User: The target is the Nas2 N-terminal domain-containing protein from a Chloroflexota bacterium.

Target sequence: MAAPNPTIQKLLDEAKAQLAAAKAEKARLYPPNTDPLGAPDKYPRDYTPAQITKHNRLDAEIEMLEQRVDDLQLRLYSK

Starting antibody Fv, numbered sequentially along each chain: VH: EVQLVESGGGLVQPGGSLRLSCAASGFTFSDYYMSWVRQAPGKGPEWVANINRKGDKTHYVDSVKGRFTISRDNAKNSLYLQMNSLRAEDTAVYYCARNDLALSAFDYWGQGTLVTVSS VL: DIQMTQSPSSLSASVGDRVTVTCRASEFIYNYLNWYQQKPGKAPKVLIYAADNLQSGVPSRFSGSGSGTDFTLTISSLQPEDFATYYCQQQKGFPLTFGQGTKLEIK

Reply: Every structure and binding effect here is a computational prediction, not a measurement.

User: The first trial makes heavy Y33→N (CDR-H1), heavy L101→R (CDR-H3) and light Y30→L (CDR-L1). The old residues touch target Q67, Q67 plus R68, and Q18, respectively. Is this variant preferred over the start, our initial reference?

Reply: No, the reference is predicted to bind far better. Heavy R101 forms a salt bridge with target D71 and light L30 still meets Q18, but heavy N33 only grazes Q67. The new charge pair may not repay the lost packing.

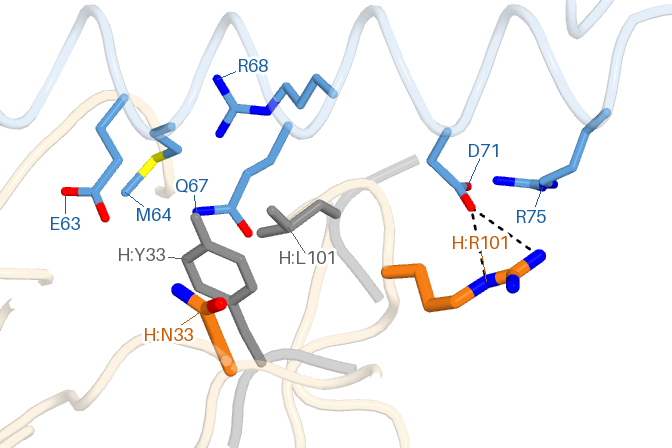
Heavy L101→R and Y33→N near target Q67, R68 and D71, with old side chains gray, new ones orange and target residues blue. Only one of the repeated predictions is pictured each time, with dashes for its possible hydrogen bonds; the text counts only contacts that most of the models share.

User: How does binding shift with heavy Y33→H, heavy L101→D and light Y32→D? The heavy pair covers target Q67 and R68; light Y32, in CDR-L1, contacts Q18, L65 and R68.

Reply: It likely weakens greatly. No reliable pose emerges, so contacts cannot explain why.

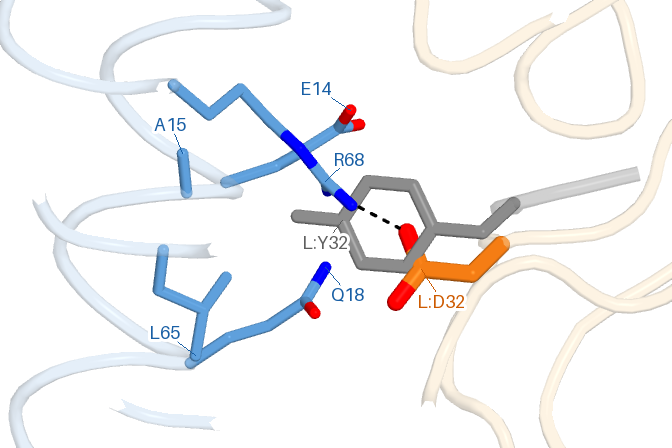
Light Y32→D near target Q18, L65 and R68.

User: Heavy H59 (CDR-H2) skims target A60 and E63, heavy S104 (CDR-H3) hydrogen-bonds to R68, and light Y30 touches Q18. Should heavy H59→I, heavy S104→Q and light Y30→N worsen binding?

Reply: No, predicted binding is about the same, and the reference stays. Heavy I59 rests against target R57 and A60, and heavy Q104 keeps the R68 bond, while light N30 loses contact. Gains and losses may cancel.

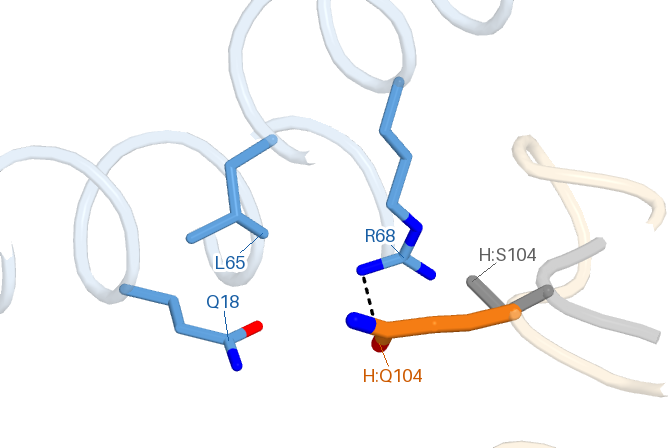
Heavy S104→Q near target R68.

User: Heavy K57 (CDR-H2) touches target E63, heavy D100 (CDR-H3) pairs with R75 beside D71, and light G93 (CDR-L3) has no stable contact. Tell me whether heavy K57→R, heavy D100→N and light G93→S leave binding better or worse.

Reply: Better, by prediction, so this becomes the reference. Heavy R57 forms a salt bridge with target E63. Heavy N100 gives up the bridge to target R75, which now hydrogen-bonds to heavy Y32 and the heavy D31 backbone. Removing repulsion from target D71 plausibly helps, though no substitution is isolated.

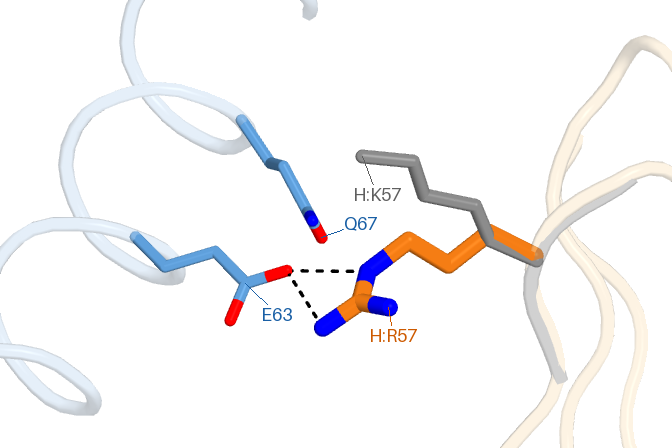
Heavy K57→R near target E63 and Q67, with the old binder laid onto the new pose.

User: Assess whether heavy D31→W, heavy Y33→E and light Y49→W gain or lose affinity. Heavy D31 (CDR-H1) touches target L74 and R75, heavy Y33 meets Q67, and light Y49 (framework) meets T7.

Reply: They likely lose much affinity. Heavy W31 keeps the backbone bond to target R75 and light W49 reaches L11, but heavy E33 scarcely meets Q67. An acid may be unwelcome near target E63 and D71.

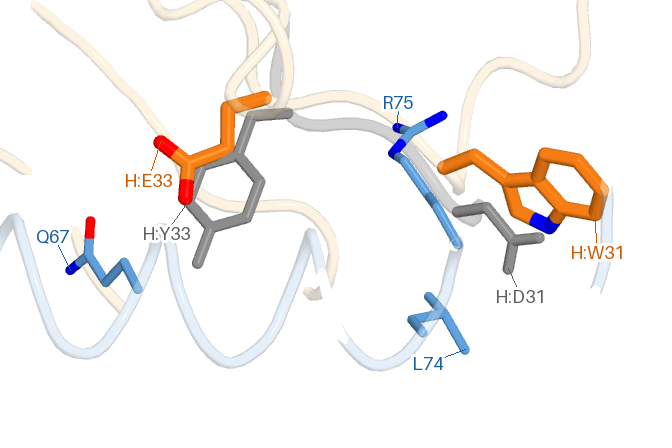
Heavy D31→W and Y33→E near target Q67, L74 and R75.

User: Is a variant with heavy D31→Q, heavy S104→E and light Y30→K preferred? In the reference, these positions touch target L74 plus R75, R68, and Q18 plus E61, respectively.

Reply: No, the reference is expected to bind far better. Heavy Q31 retains the backbone bond, but heavy E104 loses target R68 despite their opposite charges, and light K30 only brushes Q18. Those losses may contribute.

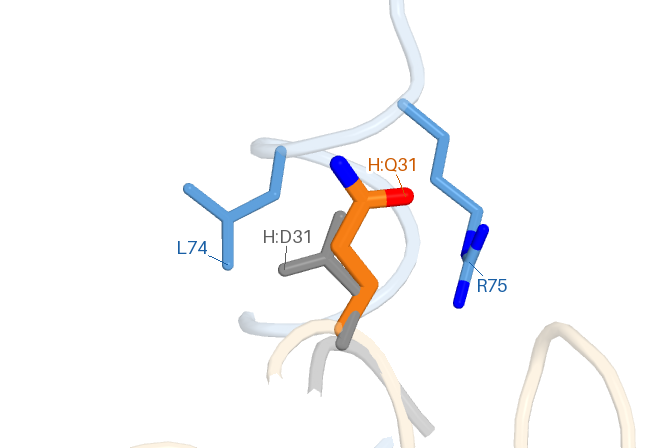
Heavy D31→Q near target L74 and R75.

User: How does binding shift with heavy R57→K and heavy S104→A? The old residues form a salt bridge with target E63 and a hydrogen bond with R68.

Reply: It probably strengthens, and both substitutions enter the reference. Heavy K57 keeps the bridge, so arginine seems unnecessary. Heavy A104 lies against target R68, which gains a backbone hydrogen bond with heavy L101. A small methyl group may let the loop settle closer.

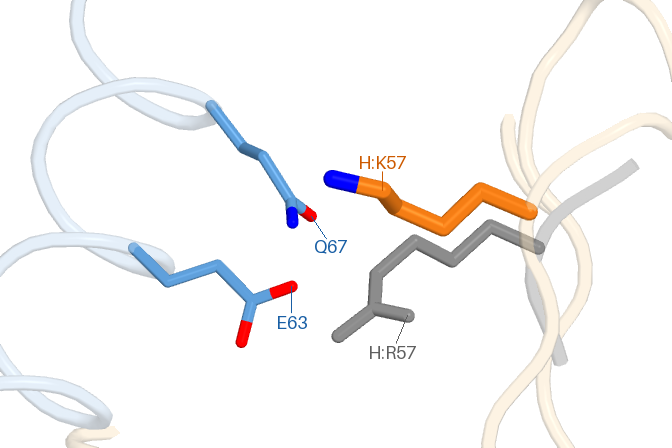
Heavy R57→K near target E63 and Q67.

User: Should heavy Y33→F, light Y32→L and light L96→F worsen binding? Heavy Y33 touches target Q67, light Y32 touches L65 and hydrogen-bonds to Q18 and R68, and light L96 (CDR-L3) grazes M64.

Reply: No, predicted binding improves, making this the reference. Heavy F33 covers target M64 and Q67, while light L32 and F96 make only marginal contact. Light N31 gains a bond to target Q18, and light Y49 meets L11. Better nonpolar packing may help, but the credit cannot be divided.

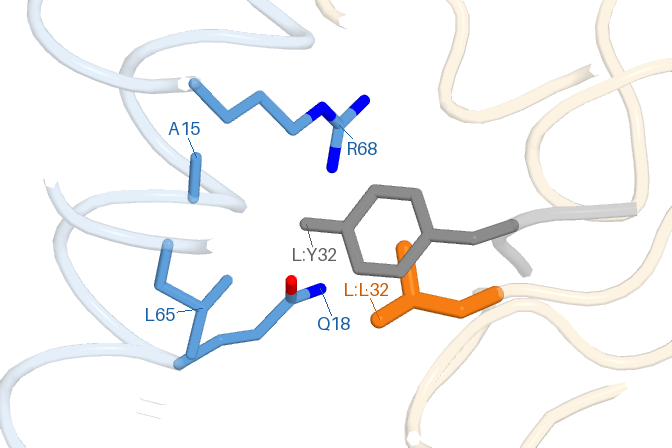
Light Y32→L near target Q18, L65 and R68.

User: Heavy R53 (CDR-H2) bonds to target Q67 and D71, and light Y30 touches Q18. Tell me whether heavy R53→K with light Y30→F binds better or worse.

Reply: Neither; modelled binding is about equal, so the reference stays. Heavy K53 keeps the salt bridge to target D71 but loses the Q67 bond, while light F30 covers Q18 and A21. Preserving the charge and the ring appears sufficient.

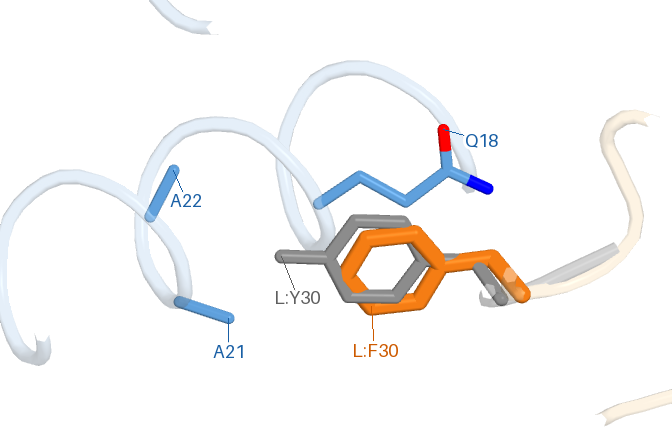
Light Y30→F near target Q18, A21 and A22.

User: Assess heavy A102→N, heavy A104→D and light N31→Y. Heavy A102 (CDR-H3) makes backbone bonds with target R68 and D71 and touches L72 and R75. Heavy A104 meets target R68, and light N31 (CDR-L1) hydrogen-bonds to E14 and Q18.

Reply: Affinity likely falls sharply. With no dependable pose, crowding at the alanine sites and lost hydrogen bonds are only guesses.

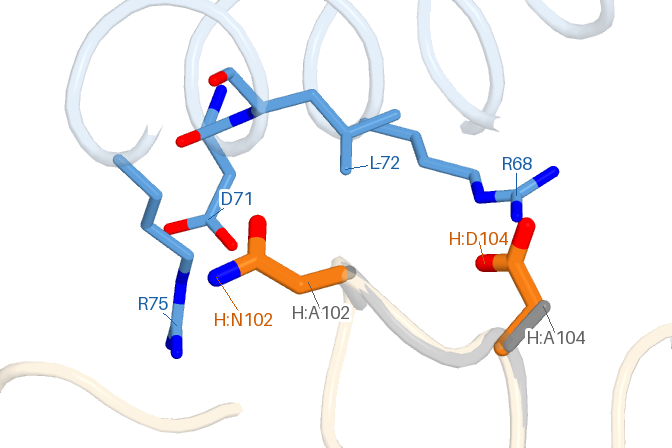
Heavy A102→N and A104→D, laid onto the earlier design's pose, near target R68, D71, L72 and R75.

User: Heavy N100 skims target R75, and heavy A104 touches R68. Is heavy N100→G with heavy A104→I preferred?

Reply: No, the reference is predicted to bind far better. Heavy G100 has no stable contact. Heavy I104 reaches target L11 and R68, but heavy L101 loses its backbone bond to R68. Added bulk or glycine's flexibility may displace the loop.

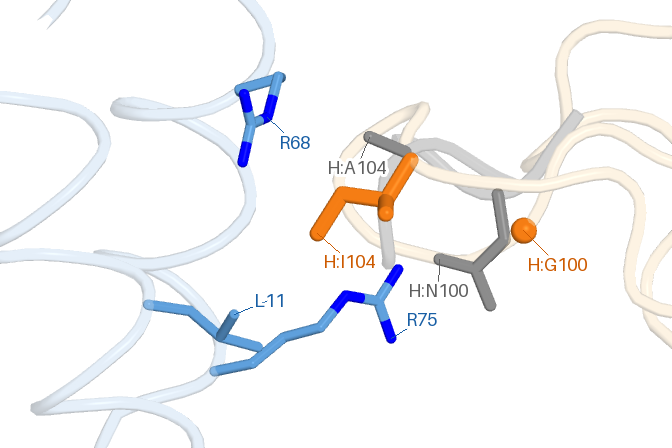
Heavy A104→I and N100→G near target L11, R68 and R75.

User: How does binding shift with light Y30→R, N31→Y and Y49→W? The old residues contact target Q18, E14 plus Q18, and L11, respectively.

Reply: It likely weakens greatly. The pose is too uncertain to give a reason, as in the other trial containing light N31→Y.

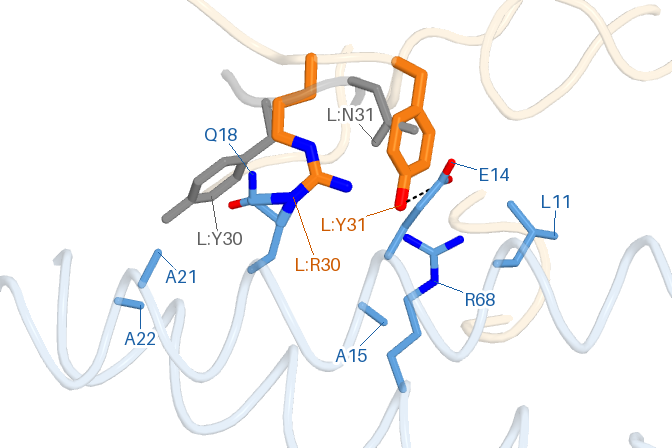
Light N31→Y and Y30→R near target E14, Q18 and A21.

User: Should light Y30→L with light N31→T worsen binding? Both old residues contact target Q18, and the asparagine also bonds to E14.

Reply: Yes, predicted binding is worse. Light L30 still rests on target Q18, but light T31 loses both hydrogen bonds, perhaps because threonine lacks the amide's reach.

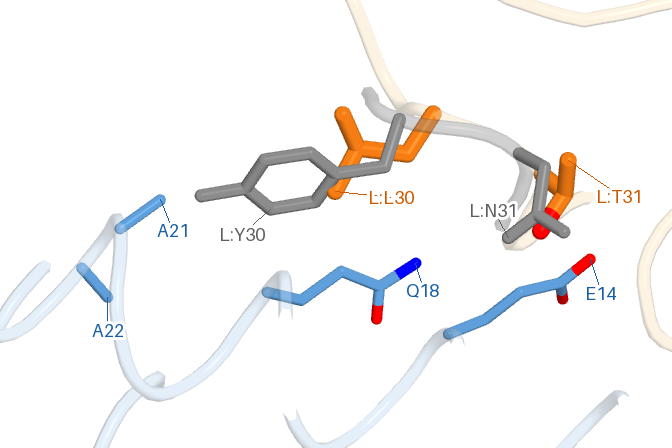
Light Y30→L and N31→T near target E14 and Q18.

User: Heavy F106 (CDR-H3) has no stable target contact, and light L32 brushes target Q18 and R68. Tell me whether heavy F106→P with light L32→F binds better or worse.

Reply: Far worse, by prediction. Light F32 covers target Q18, L65 and R68, yet heavy L101 and A104 lose their hold on R68. Heavy P106 makes no lasting contact, but proline may distort the loop.

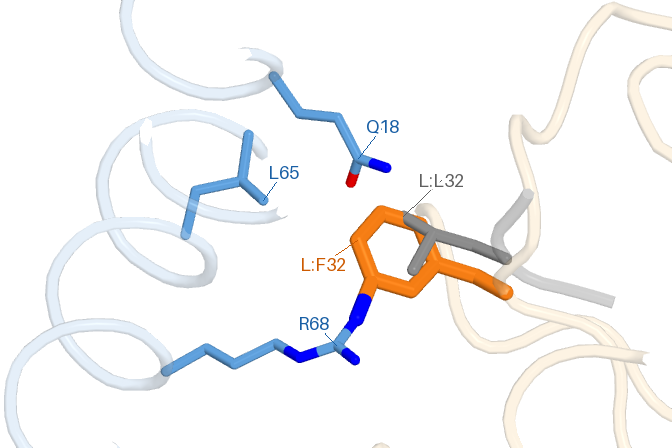
Light L32→F near target Q18, L65 and R68.

User: Assess heavy A104→Q, light Y30→R and light N53→V. The first two positions touch target R68 and Q18; light N53 (CDR-L2) hydrogen-bonds to target K10.

Reply: A large affinity loss is likely. Heavy Q104 still meets target R68 and light R30 adds a salt bridge to E61, but light V53 and D52 both lose target K10. Losing that polar anchor may outweigh the new bridge.

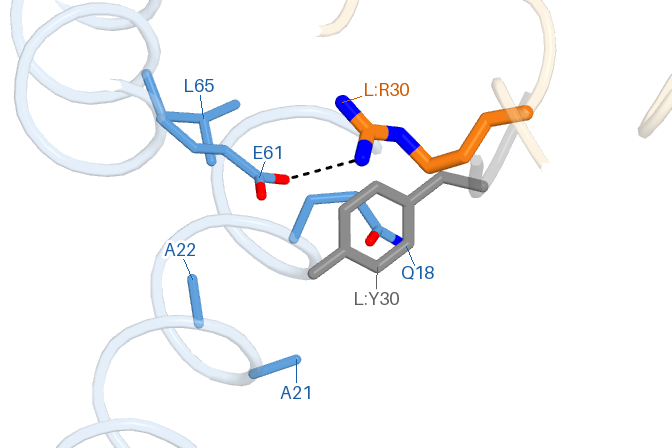
Light Y30→R near target Q18 and E61.

User: Which design is best overall, and what does this target want?

Reply: The eighth trial's design, predicted to bind far better than the start. It carries heavy Y33→F, D100→N and S104→A, with light Y32→L, G93→S and L96→F.

Final sequence: VH: EVQLVESGGGLVQPGGSLRLSCAASGFTFSDYFMSWVRQAPGKGPEWVANINRKGDKTHYVDSVKGRFTISRDNAKNSLYLQMNSLRAEDTAVYYCARNNLALAAFDYWGQGTLVTVSS VL: DIQMTQSPSSLSASVGDRVTVTCRASEFIYNLLNWYQQKPGKAPKVLIYAADNLQSGVPSRFSGSGSGTDFTLTISSLQPEDFATYYCQQQKSFPFTFGQGTKLEIK

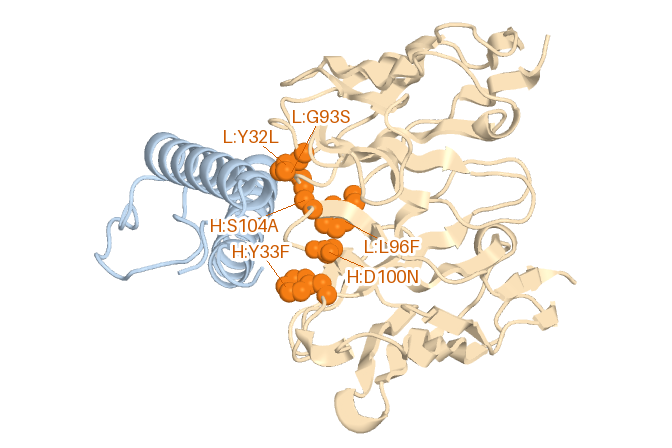
The final complex, target pale blue and binder pale orange, with side chains that differ from the start as orange spheres.

The predictions favor a CDR-H3 lying close against the target helix at R68 and D71, with neutral heavy N100, backbone bonds from heavy L101 and A102, and small heavy A104. They favor positive side chains at heavy 53 and 57 facing target D71 and E63, and aromatic rings at heavy 33 and light 94 against target M64. Polar partners complete the interface: light N31 for target E14 and Q18, light D52 and N53 for target K10, and light S93 for target E61.

They disfavor polar replacements for the heavy 33 ring, charge at heavy 101, acids or isoleucine at heavy 104, glycine at heavy 100, proline at heavy 106, positive charge at light 30, and replacing light N31. Each warning is an inference from substitutions made in combination.